# Fitting a helical minibinder to a pilus assembly protein

The surface this binder covers runs mostly along one long helix of a pilus assembly protein from Planctomycetota. Leucines, isoleucines and aromatic rings line its early turns, while polar and charged side chains take over farther along, beside a second helix. The binder is a 92-residue minibinder with three helices.

Target: MAVVSPLLFAMLFGIIEYGWVFSVRQTLTTAAREGARLASLPGSSESQVQQRVNEVVGPLGLAGVVRTQLTRSTIDEPTENLRVWVHYGDVTLVGQFFGSTNFNLEAVCSMRKEGMD

Starting design: HHSSEEEREFIEELKKLLRKAVKARVDKIKRALRRAAKESGDEDDEEEAEEFIEEMEEAAEETLEEIEEALDLGDEEAIAFTEEFLRAMANA

Predicted starting complex, target first:
Amino acid sequence: MAVVSPLLFAMLFGIIEYGWVFSVRQTLTTAAREGARLASLPGSSESQVQQRVNEVVGPLGLAGVVRTQLTRSTIDEPTENLRVWVHYGDVTLVGQFFGSTNFNLEAVCSMRKEGMD
Amino acid sequence: HHSSEEEREFIEELKKLLRKAVKARVDKIKRALRRAAKESGDEDDEEEAEEFIEEMEEAAEETLEEIEEALDLGDEEAIAFTEEFLRAMANA
């Protein structure tokens, strides 16, 4: 038992951290999808896209740390691209016990702009 | 000479606190996954979320049972790690 105790706690920390990171990634993916869908509609504004992202991530407490980058469609590139990310160090529960937290969790979604000819 | 009843009470309190801390974090994860899947509007995403939750809860329960066995034996390393875990969860 003494020899296996560090492993058991590493497993417990890992289960919780992995579950949390997975939930954040799924939430960012949904935010990117919802934001990109809004961006694809005629007349949408970047502030409306940002508001939608904040609404999706808000229940996790991420509105203050989420970042977005919207790349607007053009005639030659008729695709709206929304990148949504957080810095892992801002959202980790216990990742500092496993290593560096200096990287991002990210989701990207692209959608064709509606009404493009 | 220390009272074995006092030691048993301490161990039982640690186990209670450990399970409470794990449950709180697991419940937060479950709510987040269910919300994200519901927001997607895809029933396959909801099923995937429930499958992940079930596996996570099973793994956590199995791990907790092993930790509690070590605590019941008075394993000093298990006690120290439990206290460290509880401190980490309180600060996160």

All structures and binding outcomes here are computer predictions, not measurements. Each mutant is made from the working design, the best one so far, and compared with it.

## The edges of the interface

R35W, in the binder's first helix, is predicted to bind better. The arginine rests against target P59. Tryptophan keeps that contact and adds a hydrogen bond to the backbone of target V56, although binder E77 loses touch with target S5. A broad ring with its own hydrogen bond donor plausibly suits a spot offering both a proline and exposed backbone. W35 enters the working design.

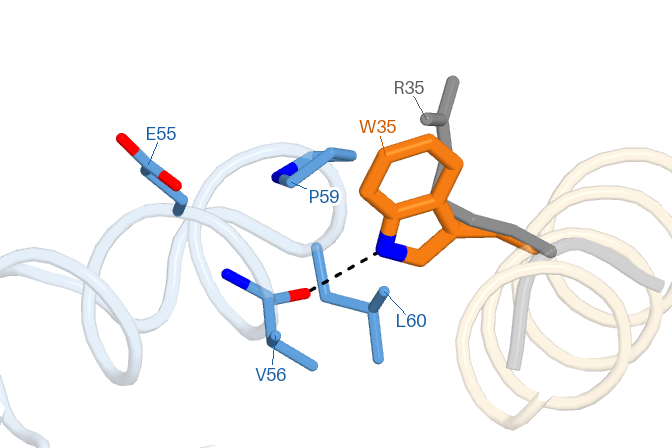
R35W beside target V56 and P59, with the old side chain in gray, the new one in orange and target residues in blue. The close-ups each come from a single predicted structure, whose polar contacts are dashed; only those that persist from model to model count as bonds in the text.

A88I, in the third helix, is expected to enhance affinity. Alanine reaches only target F13, whereas isoleucine touches F97 too, probably filling space between these aromatic rings. The contact between binder E77 and target S5 also returns. I88 is carried forward.

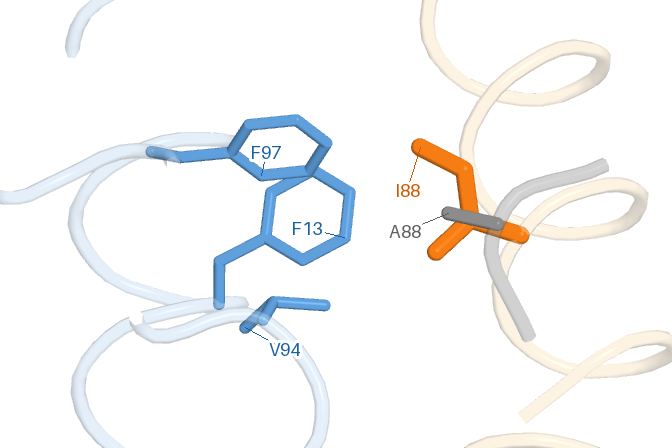
A88I with target F13, V94 and F97.

## Around the polar stretch

D42W leaves predicted affinity about the same. This binder loop position lies at the fringe: aspartate grazes target R33, and tryptophan merely brushes R37. The large ring seems to find little to bury, and D42 stays.

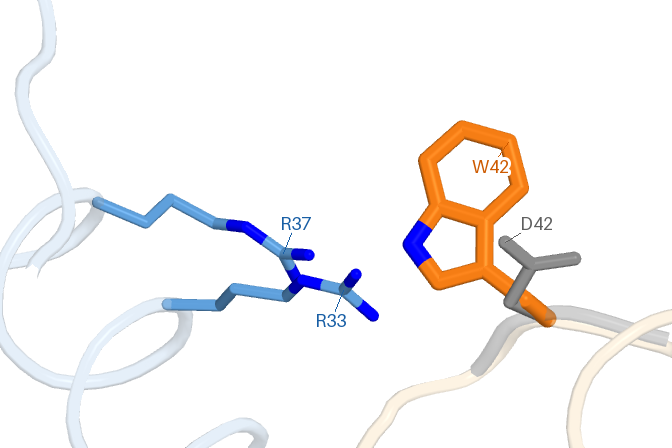
D42W near target R33 and R37.

With E48L, in the second helix, the design is predicted to bind about as well as before. Glutamate hardly reaches target F22 and Q26, while leucine settles against F22. The added nonpolar contact brings no clear benefit, so E48 remains.

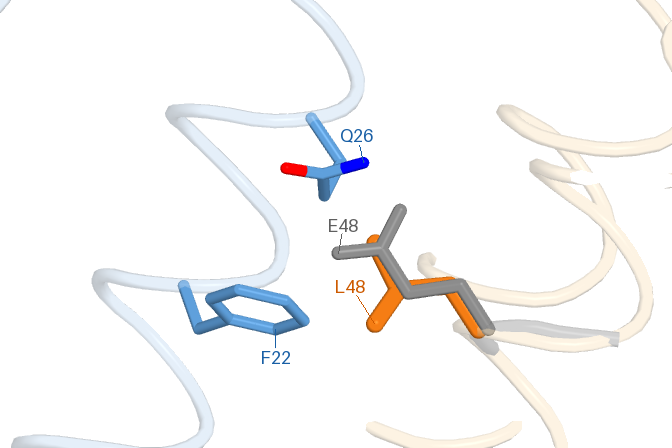
E48L beside target F22 and Q26.

## Along the main helix

L33F+I67V+F81S is expected to be a much weaker binder and is dropped. Binder F33 still meets target F22, S23 and Q26, and V67 still meets L8 and F9. Serine at 81 keeps target F9 but gives up P6. So modest a change in contacts does not explain the size of the loss, and no single mutation can be blamed.

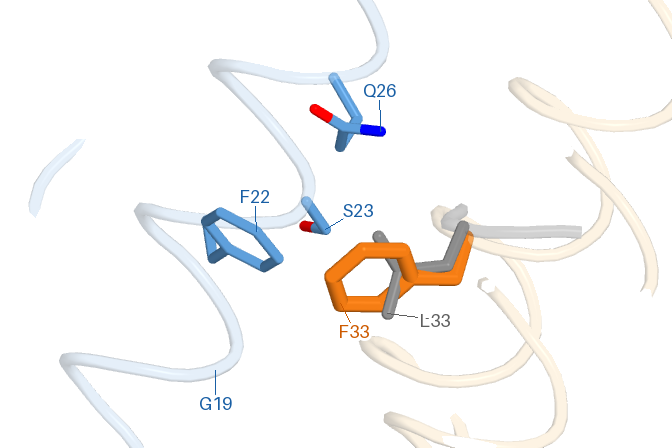
L33F among target G19, F22, S23 and Q26.

E66L has little effect on predicted binding. Both side chains lie against target L8, and the carbon stem of glutamate may already provide what this spot needs. The working design keeps E66.

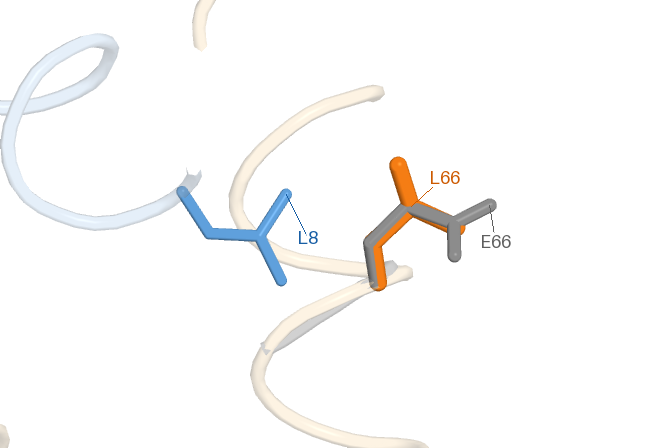
E66L next to target L8.

A59Q+F85N+M89P is predicted to bind worse. Binder Q59 retains alanine's contact with target I15. Binder F85, however, spans target F9, L12, F13 and I16, and asparagine reaches only F13. Binder positions 88 and 89 both lose F13, and proline may also distort their helix. New contacts from binder V22 to target I16 and from binder L64 to target L12 apparently cannot compensate. Thinner coverage of this greasy patch is a likely cause, and the mutant is set aside.

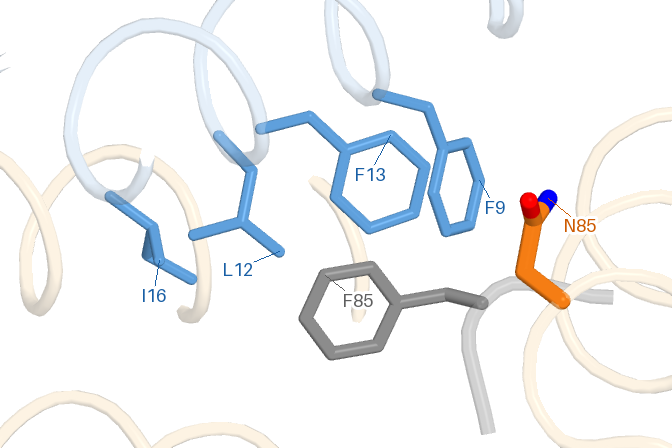
F85N facing target F9, L12, F13 and I16.

L33I is expected to reduce affinity. Leucine fits against target F22, S23 and Q26, but isoleucine misses Q26. The two are equal in size, so shape is the likely issue: isoleucine branches closer to the backbone. L33 is retained.

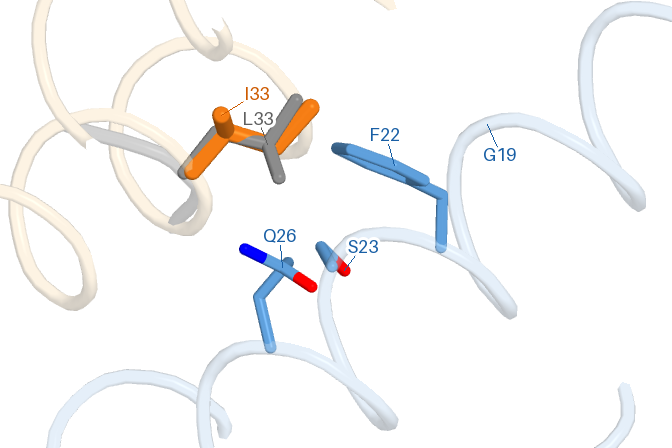
L33I with target F22, S23 and Q26.

## Side chains flanking the hydrophobic patch

K28R+A49N+F81N is expected to be a stronger binder. Arginine at 28 lies against target W20, as lysine does. Binder position 49, previously without a steady partner, now hydrogen bonds to target Q26. Asparagine at 81 trades packing on target P6 for a hydrogen bond to S5 while keeping F9. Binder D42 also forms a salt bridge with target R33. The new polar pairings may account for the gain, though their shares cannot be separated. All three mutations join the working design.

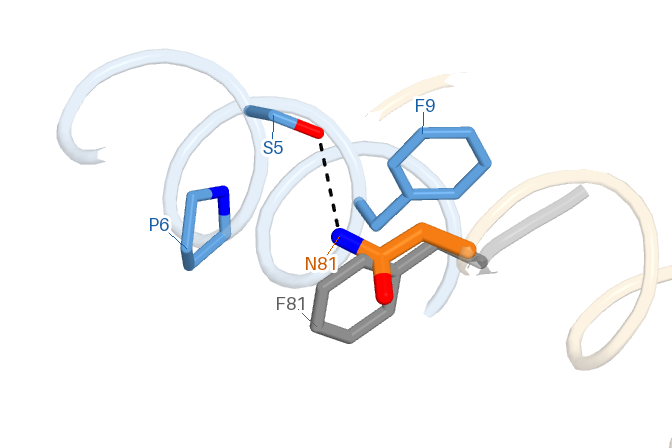
F81N beside target S5, P6 and F9.

For K38R+E39V+N81L, predicted affinity is essentially unchanged. Binder position 38 has no steady contact either way. Valine at 39 exchanges a salt bridge with target R52 for packing against T30, E34 and V56. Leucine at 81 gives up the hydrogen bond to target S5 but touches S5, P6 and F9. Binder S40 and T82 lose target T30 and F9, respectively. Gains and losses may cancel, and none of these mutations is adopted.

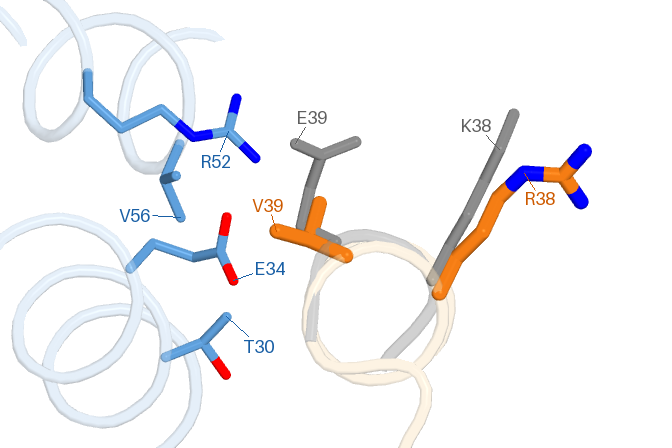
E39V and K38R near target T30, E34, R52 and V56.

A32T+W35D+F85M is predicted to bind far worse and is discarded. Threonine at 32 keeps target L60 and adds S23. Aspartate at 35, however, loses both the hydrogen bond to target V56 and the packing on P59. Methionine at 85 holds target F9, L12 and F13 but misses I16, and binder M89 slips off F13. Removing both aromatic side chains is a plausible cause, though the threonine could contribute.

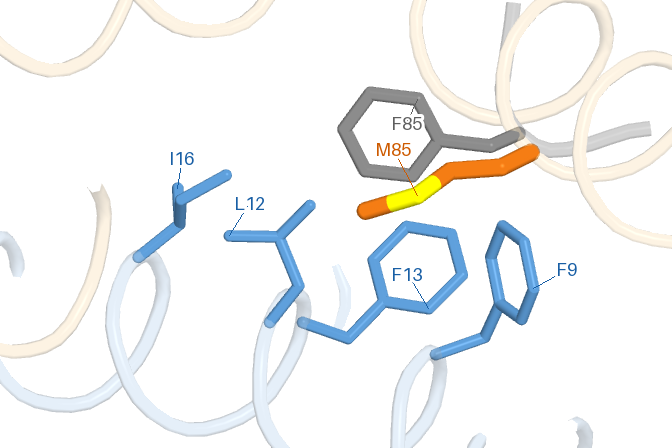
F85M with target F9, L12, F13 and I16.

R28A+E48Y+N81Q is expected to be a comparable binder. Alanine at 28 no longer reaches target W20. Binder E48, which by now hydrogen bonds to target Q26, becomes a tyrosine resting on F22 and Q26. Glutamine at 81 preserves the hydrogen bond to target S5 and packs against S5, P6 and F9, while binder E77 loses S5. These positions seem adaptable, at least in combination. The working design stands.

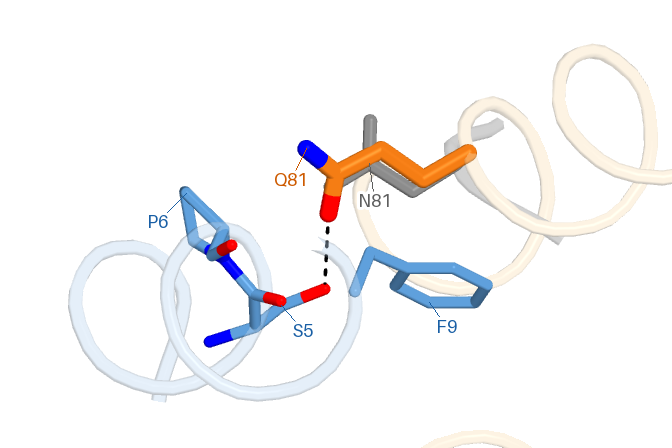
N81Q near target S5, P6 and F9.

## The binder's second helix

A59I makes no appreciable difference to predicted affinity. Isoleucine touches target I15 just as alanine does, and binder M56 now touches it too. There appears to be room for extra bulk but little reward, so A59 stays.

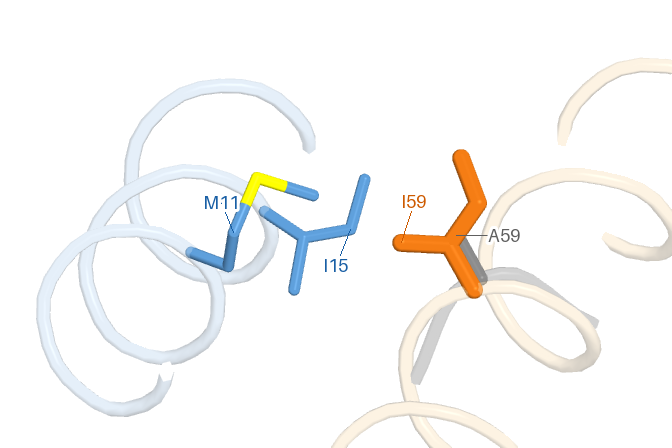
A59I beside target M11 and I15.

A70I is predicted to bind neither better nor worse. Alanine only skims target M1, whereas isoleucine packs against V4. This tip of the target helix may be too exposed for the contact to matter, and the mutation is not kept.

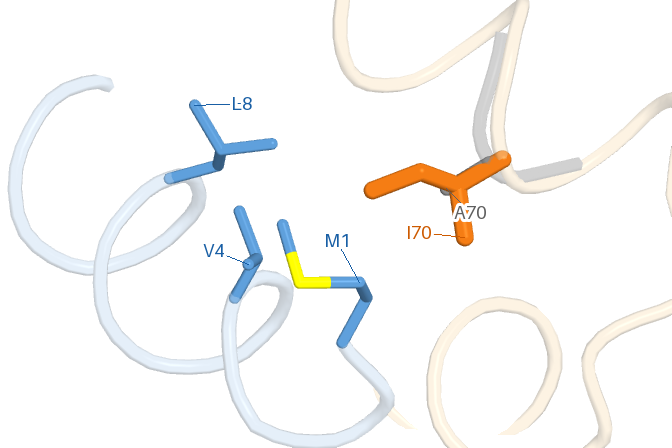
A70I near target M1, V4 and L8.

## Where the first helix meets the target

A36N+S40Q+I67W is expected to reduce affinity sharply. Binder A36 sits against target Q26 and T27, with a backbone hydrogen bond to T30. Asparagine keeps the packing but hydrogen bonds to T27 and the S23 backbone instead. Binder Q40 adds a hydrogen bond to its existing partner, target T30. Binder W67 adds target L12 to L8 and F9, and binder E84 picks up F9. Yet binder D42 and D45 lose their salt bridges to target R33, and binder L33 loses Q26. The bulkier side chains may shift the binder out of its close fit. The mutant is left behind.

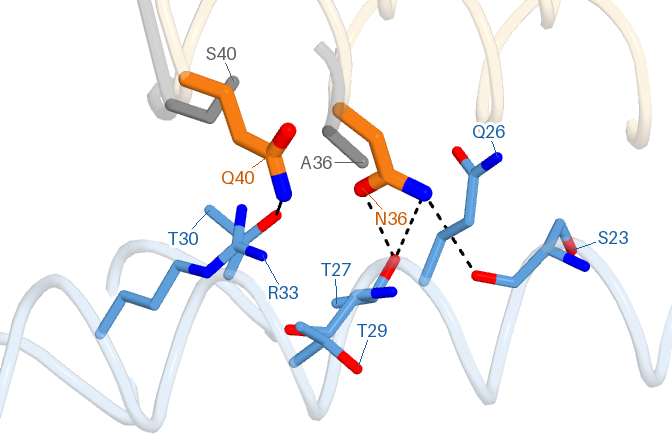
A36N and S40Q with target S23, Q26, T27, T30 and R33.

The I29V mutant is expected to be a weaker binder. Valine still touches target G19 and W20, but the surroundings change. Binder A32, W35 and M56 gain target W20, L60 and I15, respectively. Meanwhile binder L33 loses target Q26, and binder A36 loses both T27 and its hydrogen bond to T30. The shorter side chain may let the helix settle differently, so I29 is retained.

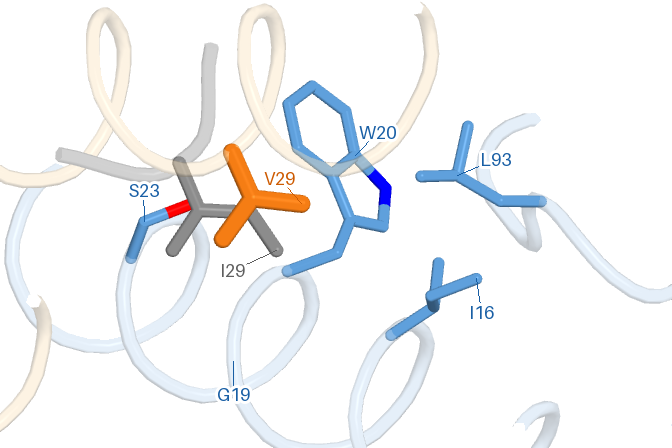
I29V among target I16, G19, W20 and S23.

## What this surface asks of a binder

The best design overall carries K28R+R35W+A49N+F81N+A88I. It is predicted to bind far better than the starting design, with a confidently modelled interface.

Final design: HHSSEEEREFIEELKKLLRKAVKARVDRIKRALRWAAKESGDEDDEEENEEFIEEMEEAAEETLEEIEEALDLGDEEAIANTEEFLRIMANA

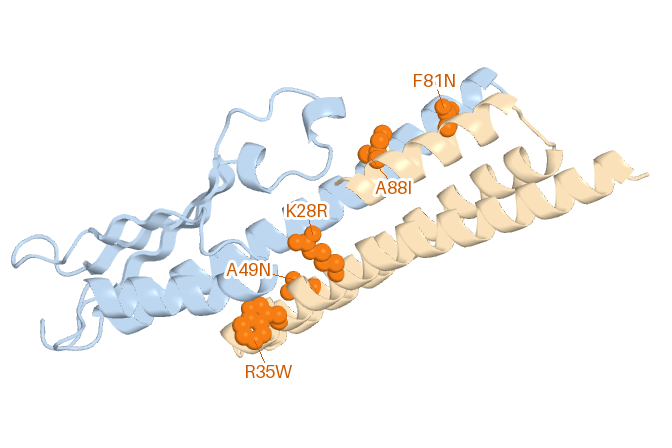
The final complex, with the target in pale blue, the binder in pale orange and side chains that differ from the start as orange spheres.

The predictions favor tryptophan at binder position 35, against target V56 and P59, and isoleucine at 88, against target F13 and F97. Shape matters along the first helix, where I29 is preferred to valine over target G19 and W20, and L33 to isoleucine beside target Q26. Binder F85 over the hydrophobic patch and a small residue at 36 also look worth keeping, though that evidence comes from combined mutations.

Around this core, the favored design offers hydrogen bonding partners to target Q26 and S5 through N49 and N81, and acidic partners to target R33 through D42 and D45. Position 81 also accepts leucine or glutamine in the combinations tried. Extra hydrophobic surface at binder positions 42, 48, 59, 66 or 70 brings no clear predicted gain. The changes to avoid are those that uncover the target's hydrophobic patch, strip the ring from binder position 35, or loosen the fit around target Q26, T30 and R33.